Scientist: The target is a protoglobin domain-containing protein from Gammaproteobacteria.

Target sequence: MHSTMKTLLEQMRITEMEIDGRKRLLEFDNQDVAALLQCRTHVENRLDDIVETFYGIQTSNPDIASLIGDADTLERLENAQRRYIMDLFAGVYDLEYTNNRLRIGLVHKRIGVEPKFYLSAVYLLHSLLVKNITDAMGTSAERDRALLALDELIYFDVTLVFETYI

Starting binder: ETEAQKALKNYLKKAAKKNDFDFEDVVDDVEDDADDDDDDAQILIKVLFKVLDKIAEAIDGGDDDDDDGVFFYFIFYIILNQILQKLR

Modelled complex:
């Protein structure tokens, strides 16, 4: 890293102890990590469908479709979406993961995104993930455990993003 | 130039001012690098990505070359939906 600036964790003085405390409040532990890892292949196999569904919902608004006018822009957005989704299931929720979530939050704040629009987008993504995990795992005990872990992780992310707004 | 384009441009001008960088410098940089085939909407979207890059860099000094964080899939569509809701 060539930057001379501190990371957001360093600027906000968020330590590993603080991160562990946040995970404990949400009951997010190694069993949740294992449940998310169990979903990884299922989500990866459906990733193109998830991304295409999300894009289709957004571009059904003709004003949005007209702004995104070219295939190169769409591909860049879809690849970023793929990466974001797969990070949720990568099993690594450390300082670097947390810093990235804080950075996401602060960029949203600084460009002027109001929390209601951010939270609504998180809701949509969550709904698509629930649908795709259910399609892959059925209504089973394994699915129920995976969805609980996903809820906990998404709230971990949202609490970090919310921290940048205050 | 559509109403959606005008609204997005005004949104980005405001964001640049809030974050202490010159919006017209960003537009000039994007237009200098643009393909001859790029229309007004494509230029404006590239300006949006460049504005996001400058904000992210100012936060923790991310590398401009490969900053994957600048393509946050939520933020792009969230901004567009927020702008369009306010036009209604």

Colleague: All structures and binding changes here come from a computational model's predictions, not from measurement.

Scientist: The first trial is I55L+F71L. Binder Ile55, in helix 3, lies against target Val107, Arg110 and Ile111, while the loop residue Phe71 has no steady partner. What happens?

Colleague: The pair is predicted to weaken binding, so it is dropped. Leu55 keeps the same partners, but nearby binder Ile59 loses target Val107. The different branching may disturb the fit, though F71L could also contribute.

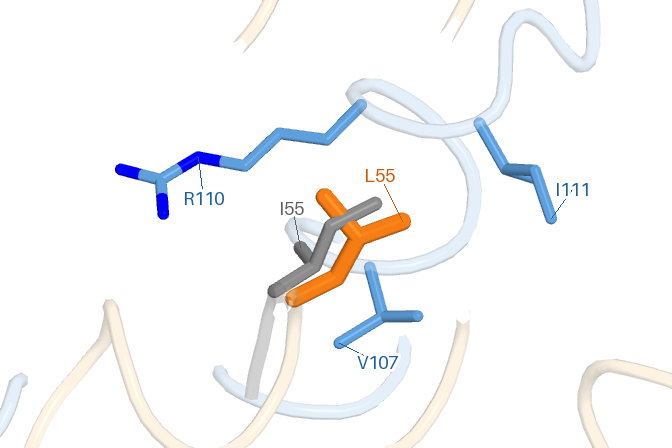
I55L beside target Val107, Arg110 and Ile111, with the old side chain gray, the new one orange and target residues blue. Dashes in these pictures mark polar contacts in a single prediction; the text goes by what most predictions agree on, which may be fewer bonds.

Scientist: What about L52F+F76M+N81Y+Q82R? Leu52 meets target Ile111. In helix 4, Phe76 touches target Ile68 and Leu77, Asn81 hydrogen-bonds to target Gln58, and Gln82 to the target backbone at Gly112 and Glu114.

Colleague: A large predicted loss, and the parent sequence stays. Phe52 keeps its partner, but Met76 loses target Ile68. Tyr81 and Arg82 rest on target Phe117 without the old hydrogen bonds, whose loss is a plausible cost.

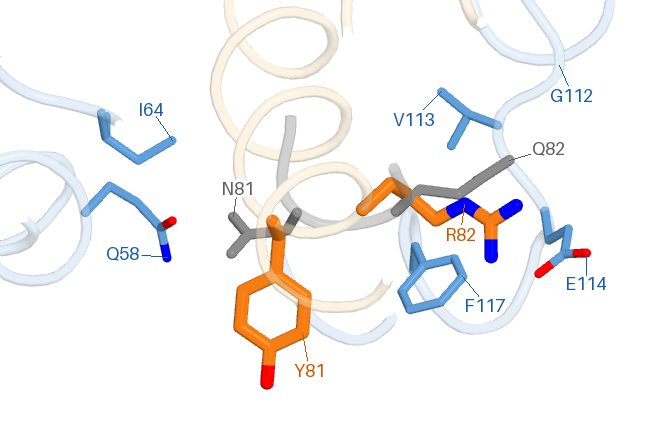
Q82R and N81Y with target Gln58, Gly112, Glu114 and Phe117.

Scientist: Next is I59E+F72M. Ile59 sits among target Leu8, Leu106, Val107 and Arg110, and the loop's Phe72 also touches Val107.

Colleague: The calculation disfavors it, so we discard it. Glu59 forms a salt bridge with target Arg110, but both positions let go of Val107. The charge pair probably cannot repay the lost nonpolar contact.

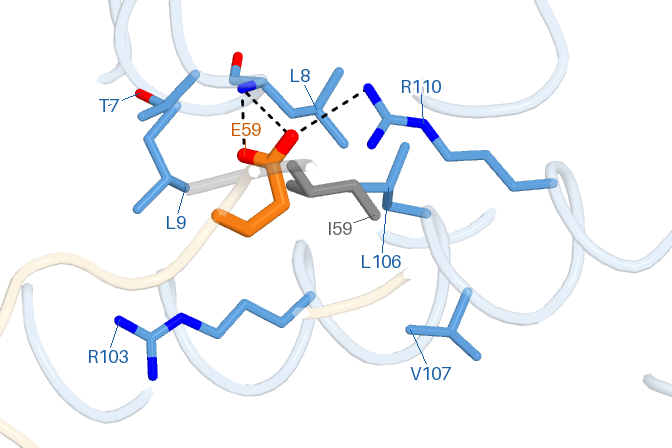
I59E with target Leu8, Leu106, Val107 and Arg110.

Scientist: And G69E+I75L+N81M+Q82M? Gly69 has no steady contact, Ile75 meets target Val107, His108 and Ile111, and Asn81 and Gln82 make their hydrogen bonds.

Colleague: Binding is predicted to weaken, and the set is dropped. Glu69 only grazes the target, and Leu75 retains just His108. Both methionines touch target Phe117 but cannot replace the amides' hydrogen bonds. Any of these changes could matter.

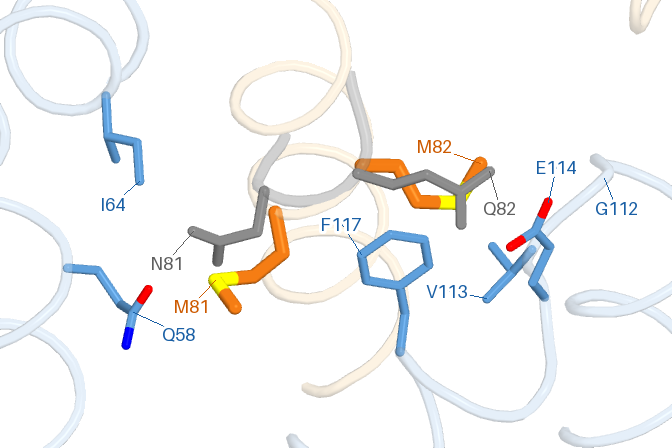
Q82M and N81M with target Gln58, Val113, Glu114 and Phe117.

Scientist: Consider L48F+I59M+D67N+L80I. Leu48 brushes target Ile111, Ile59 occupies the patch around target Val107, Asp67 has no steady partner, and Leu80 touches target Ile64.

Colleague: Predicted binding is essentially unchanged, so the parent sequence stands. Met59 keeps target Val107, suggesting that another aliphatic side chain can serve there. Asn67 hydrogen-bonds to target Arg103 and Ile80 adds target Leu67, with no net benefit.

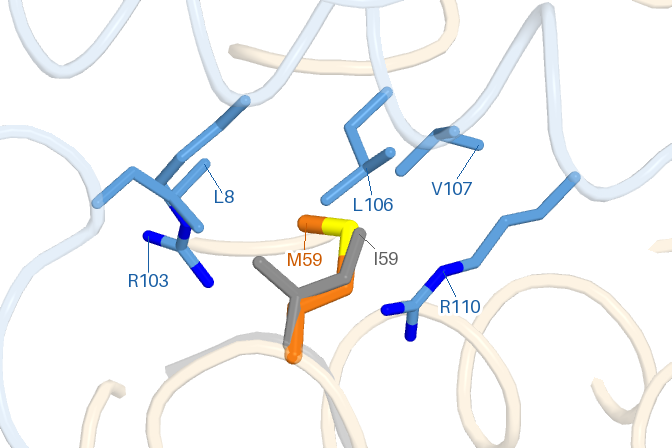
I59M with target Arg103, Leu106, Val107 and Arg110.

Scientist: In helix 1, what does L8M+K18D do? Binder Leu8 skims target Leu67, while Lys18 leans on target Arg110 and hydrogen-bonds to the backbone of Lys109.

Colleague: The calculation is indifferent, and neither is kept. Both new residues lack steady target contacts, so the old ones probably contribute little.

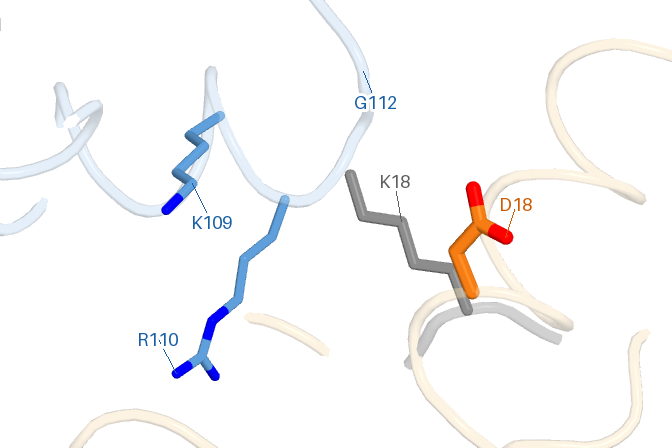
K18D near target Lys109, Arg110 and Gly112.

Scientist: How about Y11R+I78V? Tyr11 hydrogen-bonds to the target backbone from Ile111 to Val113. Ile78 nestles against target Val113, Phe117, Tyr118 and Ala121.

Colleague: There is no clear predicted change, so the parent sequence remains. Arg11 retains only a contact with target Gly112, and Val78 loses target Ala121. Binder Leu12 picks up target Ile111, which may compensate.

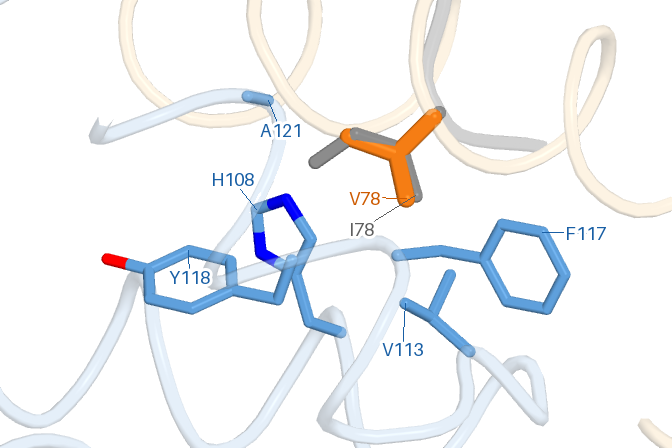
I78V with target Val113, Phe117, Tyr118 and Ala121.

Scientist: Then I59Y+D68E. Ile59 has its mostly nonpolar patch, and Asp68 has no steady partner.

Colleague: That is a predicted loss, and we leave it. Glu68 finds no partner either. Tyr59 hydrogen-bonds to target Arg110 but, like glutamate, gives up Val107, which appears to be the more valuable contact.

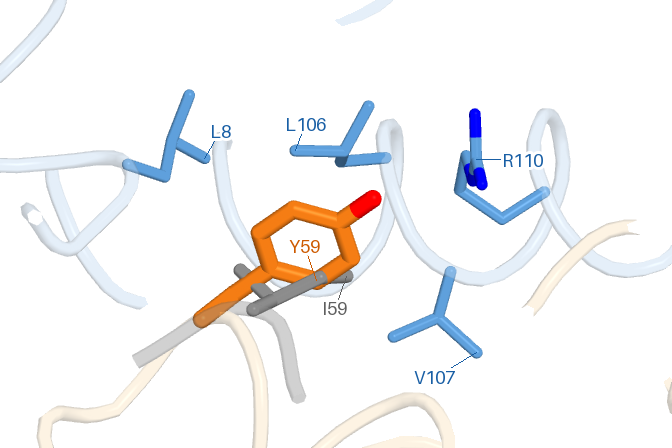
I59Y with target Leu8, Leu106, Val107 and Arg110.

Scientist: What of L48F+I55Q+A58H+F74L? Leu48 and Ala58 only graze the target, and Ile55 touches its Val107, Arg110 and Ile111. The loop's Phe74 reaches target Tyr84, Ala121, Val122 and Leu125.

Colleague: It is disfavored by the calculation and dropped. Phe48 and His58 add no firm contact, and Gln55 loses target Val107. Leu74 merely brushes target Phe54, suggesting it is too small for the ring's pocket, though that mutation is not isolated.

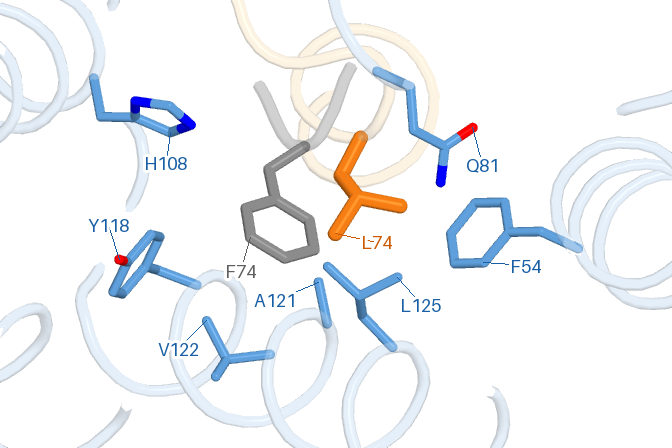
F74L with target Phe54, Ala121, Val122 and Leu125.

Scientist: Now I55L+A56F+F74I+Q82Y. Ala56 lightly touches target Arg103 and Val107, while Ile55, Phe74 and Gln82 hold the contacts already described.

Colleague: These are predicted to weaken binding, so the parent sequence stays. Phe56 settles against both neighbors, but Leu55 loses target Arg110, Ile74 keeps only target Tyr84, and Tyr82 lacks the backbone hydrogen bonds. Added bulk at 56 seemingly cannot offset all that.

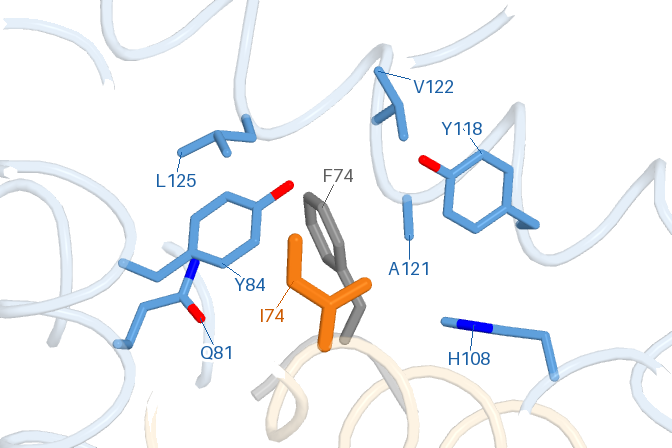
F74I with target Tyr84, Ala121, Val122 and Leu125.

Scientist: What about I78S+I79V? Ile78 lies against target Val113, Phe117, Tyr118 and Ala121, and Ile79 against target Ile111.

Colleague: The pair is predicted to strengthen binding and enters the parent sequence. Val79 keeps its partner. Ser78 still touches target Val113 and Phe117, and hydrogen-bonds to the latter's backbone. Valine at 78 brought no gain alongside Y11R, so the hydroxyl may matter more than shrinking, although I79V could share the credit.

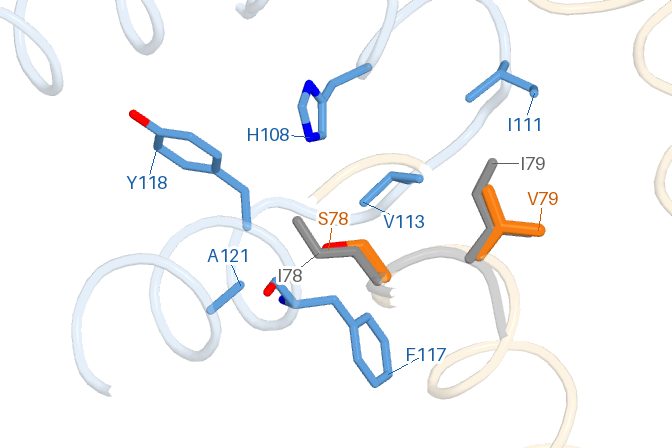
I78S and I79V with target Ile111, Val113 and Phe117.

Scientist: On that background, A41F+L84S? Ala41 grazes target Ser66 and Leu67, and Leu84 rests on target Asp63 and Ile64.

Colleague: The result is a predicted loss, and neither is kept. Phe41 makes fuller contact, and Ser84 hydrogen-bonds to target Asn61 and Asp63. However, Ser84 leaves target Ile64 and binder Ser78 loses its hydrogen bond, which may outweigh those additions.

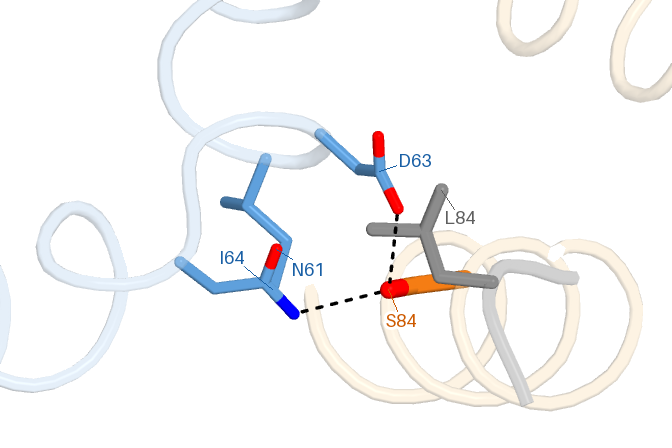
L84S with target Asn61, Asp63 and Ile64.

Scientist: Next, A4M+Y73P. Ala4 touches target Leu67, and the loop's Tyr73 currently meets target Phe54 and Gln81.

Colleague: The calculation favors this, and both are carried forward. Met4 adds target Asp63. Pro73 lies against target Ala80, Tyr84 and Ile104, while binder Phe74 gains a backbone hydrogen bond to target Gln81. Proline may steady the loop, but methionine's longer reach could help too.

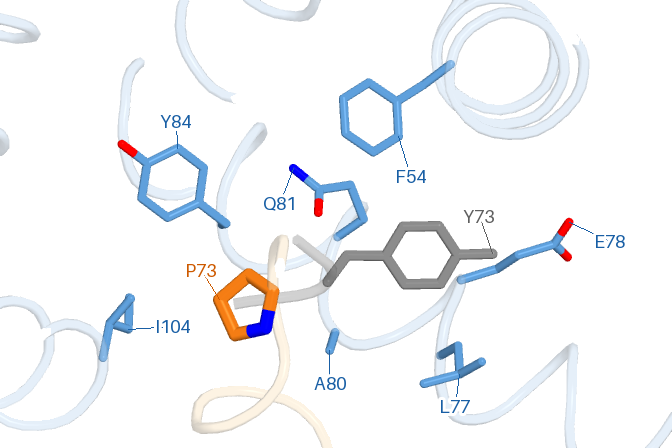
Y73P with target Phe54, Ala80, Gln81, Tyr84 and Ile104.

Scientist: And F49N+D68M+F76M+Q85R? Phe49 covers target Thr73, Arg76 and Leu77, and Asp68 has no steady partner. Phe76 touches target Ile68 and Leu77, and Gln85 target Phe117.

Colleague: Predicted binding holds about level, so the parent sequence is retained. Asn49 and Met68 have no steady contacts, and Arg85 puts positive charge near target Lys116. Met76 keeps both partners this time, so methionine alone may not explain the earlier large predicted loss. The contacts don't show why losing Phe49 is tolerated.

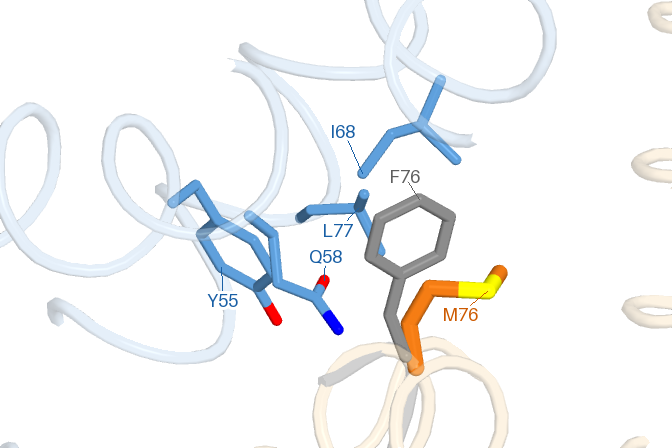
F76M with target Ile68 and Leu77.

Scientist: What does V70P+Y77F do? Val70 has no steady partner, and Tyr77 sits among target Phe54, Gln58, Ala121 and Leu124.

Colleague: There is neither a predicted gain nor a loss, and it is set aside. Pro70 touches target Arg76. Phe77 shifts toward target Tyr55, Ile64, Ile68 and Leu77, apparently trading one nonpolar surface for another.

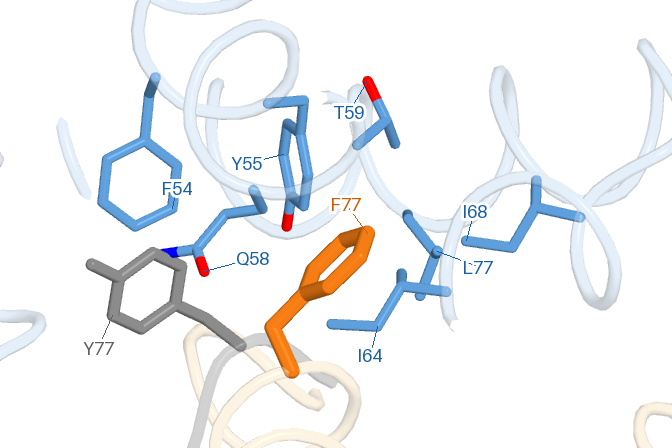
Y77F with target Phe54, Tyr55, Gln58, Ile64, Ile68 and Leu77.

Scientist: And I59V+Y77F? Tyr77 starts in the same place, and Ile59 beside target Leu8, Leu106, Val107 and Arg110.

Colleague: The prediction is again about even, and the parent sequence stays. Phe77 shifts as before, so the hydroxyl looks dispensable. Val59 keeps target Leu106 and Val107, as methionine does, consistent with an aliphatic preference.

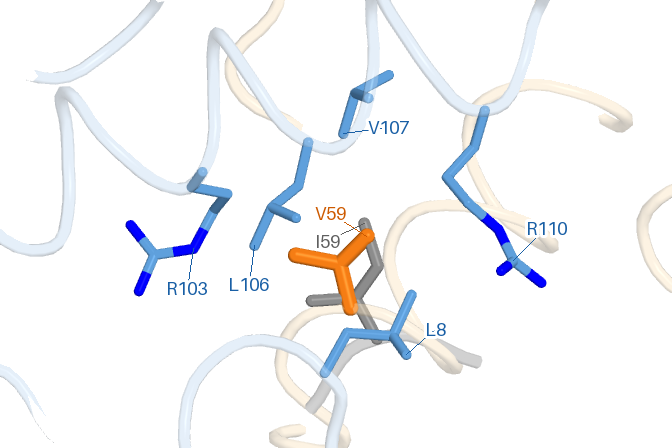
I59V with target Arg103, Leu106 and Val107.

Scientist: How about D66W+V70D+I75V+L80R? Asp66 grazes target Arg83, and Val70 has no steady contact. Ile75 touches target Val107 and His108, and Leu80 target Ile64.

Colleague: This is a predicted gain, and all are adopted. Trp66 spreads over target Thr7, Leu8, Asn99 and Arg103, and Asp70 forms a salt bridge with target Arg76. Val75 touches target Ile111 and His108, with a backbone hydrogen bond to the latter. Arg80 keeps target Ile64 while hydrogen-bonding to the Gln58 backbone. Fuller use of the loop probably helps, but no single mutation can be credited.

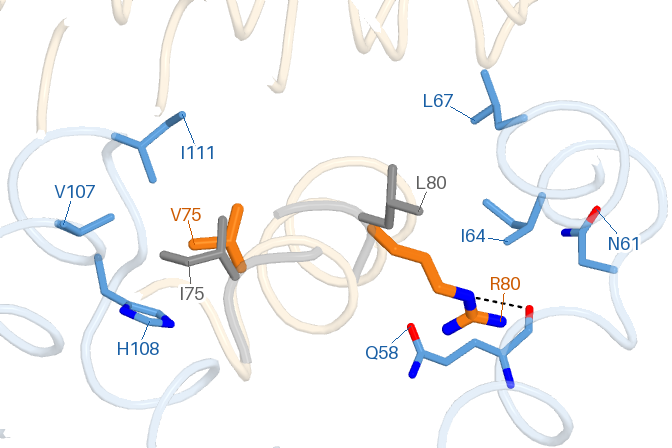
I75V and L80R with target Gln58, Ile64, His108 and Ile111.

Scientist: Which design is best overall?

Colleague: That one, combining A4M+D66W+V70D+Y73P+I75V+I78S+I79V+L80R. Its modelled interface is confident, and it is predicted to bind far more strongly than the start.

Final binder: ETEMQKALKNYLKKAAKKNDFDFEDVVDDVEDDADDDDDDAQILIKVLFKVLDKIAEAIDGGDDDWDDGDFFPFVFYSVRNQILQKLR

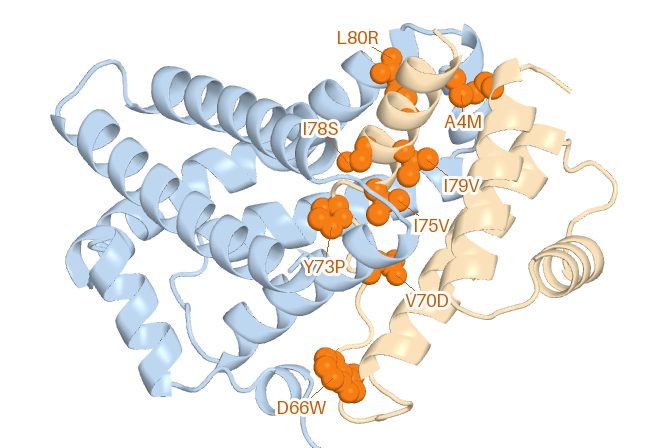
The final complex, with the target pale blue, the binder pale orange and side chains that differ from the start as orange spheres.

Scientist: So what does this target want?

Colleague: The predictions favor a nonpolar core with well-placed hydrogen bonds. On the binder, that means Phe74 reaching target Tyr84, Val122 and Leu125, Ile55 against target Arg110 and Ile111, and an aliphatic residue at 59 covering target Val107. Position 77 takes either tyrosine or phenylalanine, and 76 can accept methionine. Gln82 and Ser78 suit the target backbone around Gly112 to Phe117.

They also favor a loop carrying Trp66, Asp70 and Pro73, together with Met4, Val75, Val79 and Arg80, though these come only in combinations. They argue against glutamate or tyrosine at 59, smaller aliphatic residues at 74, replacing Ile55 or Gln82, and serine at 84. Those warnings also rest on combined mutations, but they share a lesson: a new polar contact here often fails to make up for lost nonpolar packing.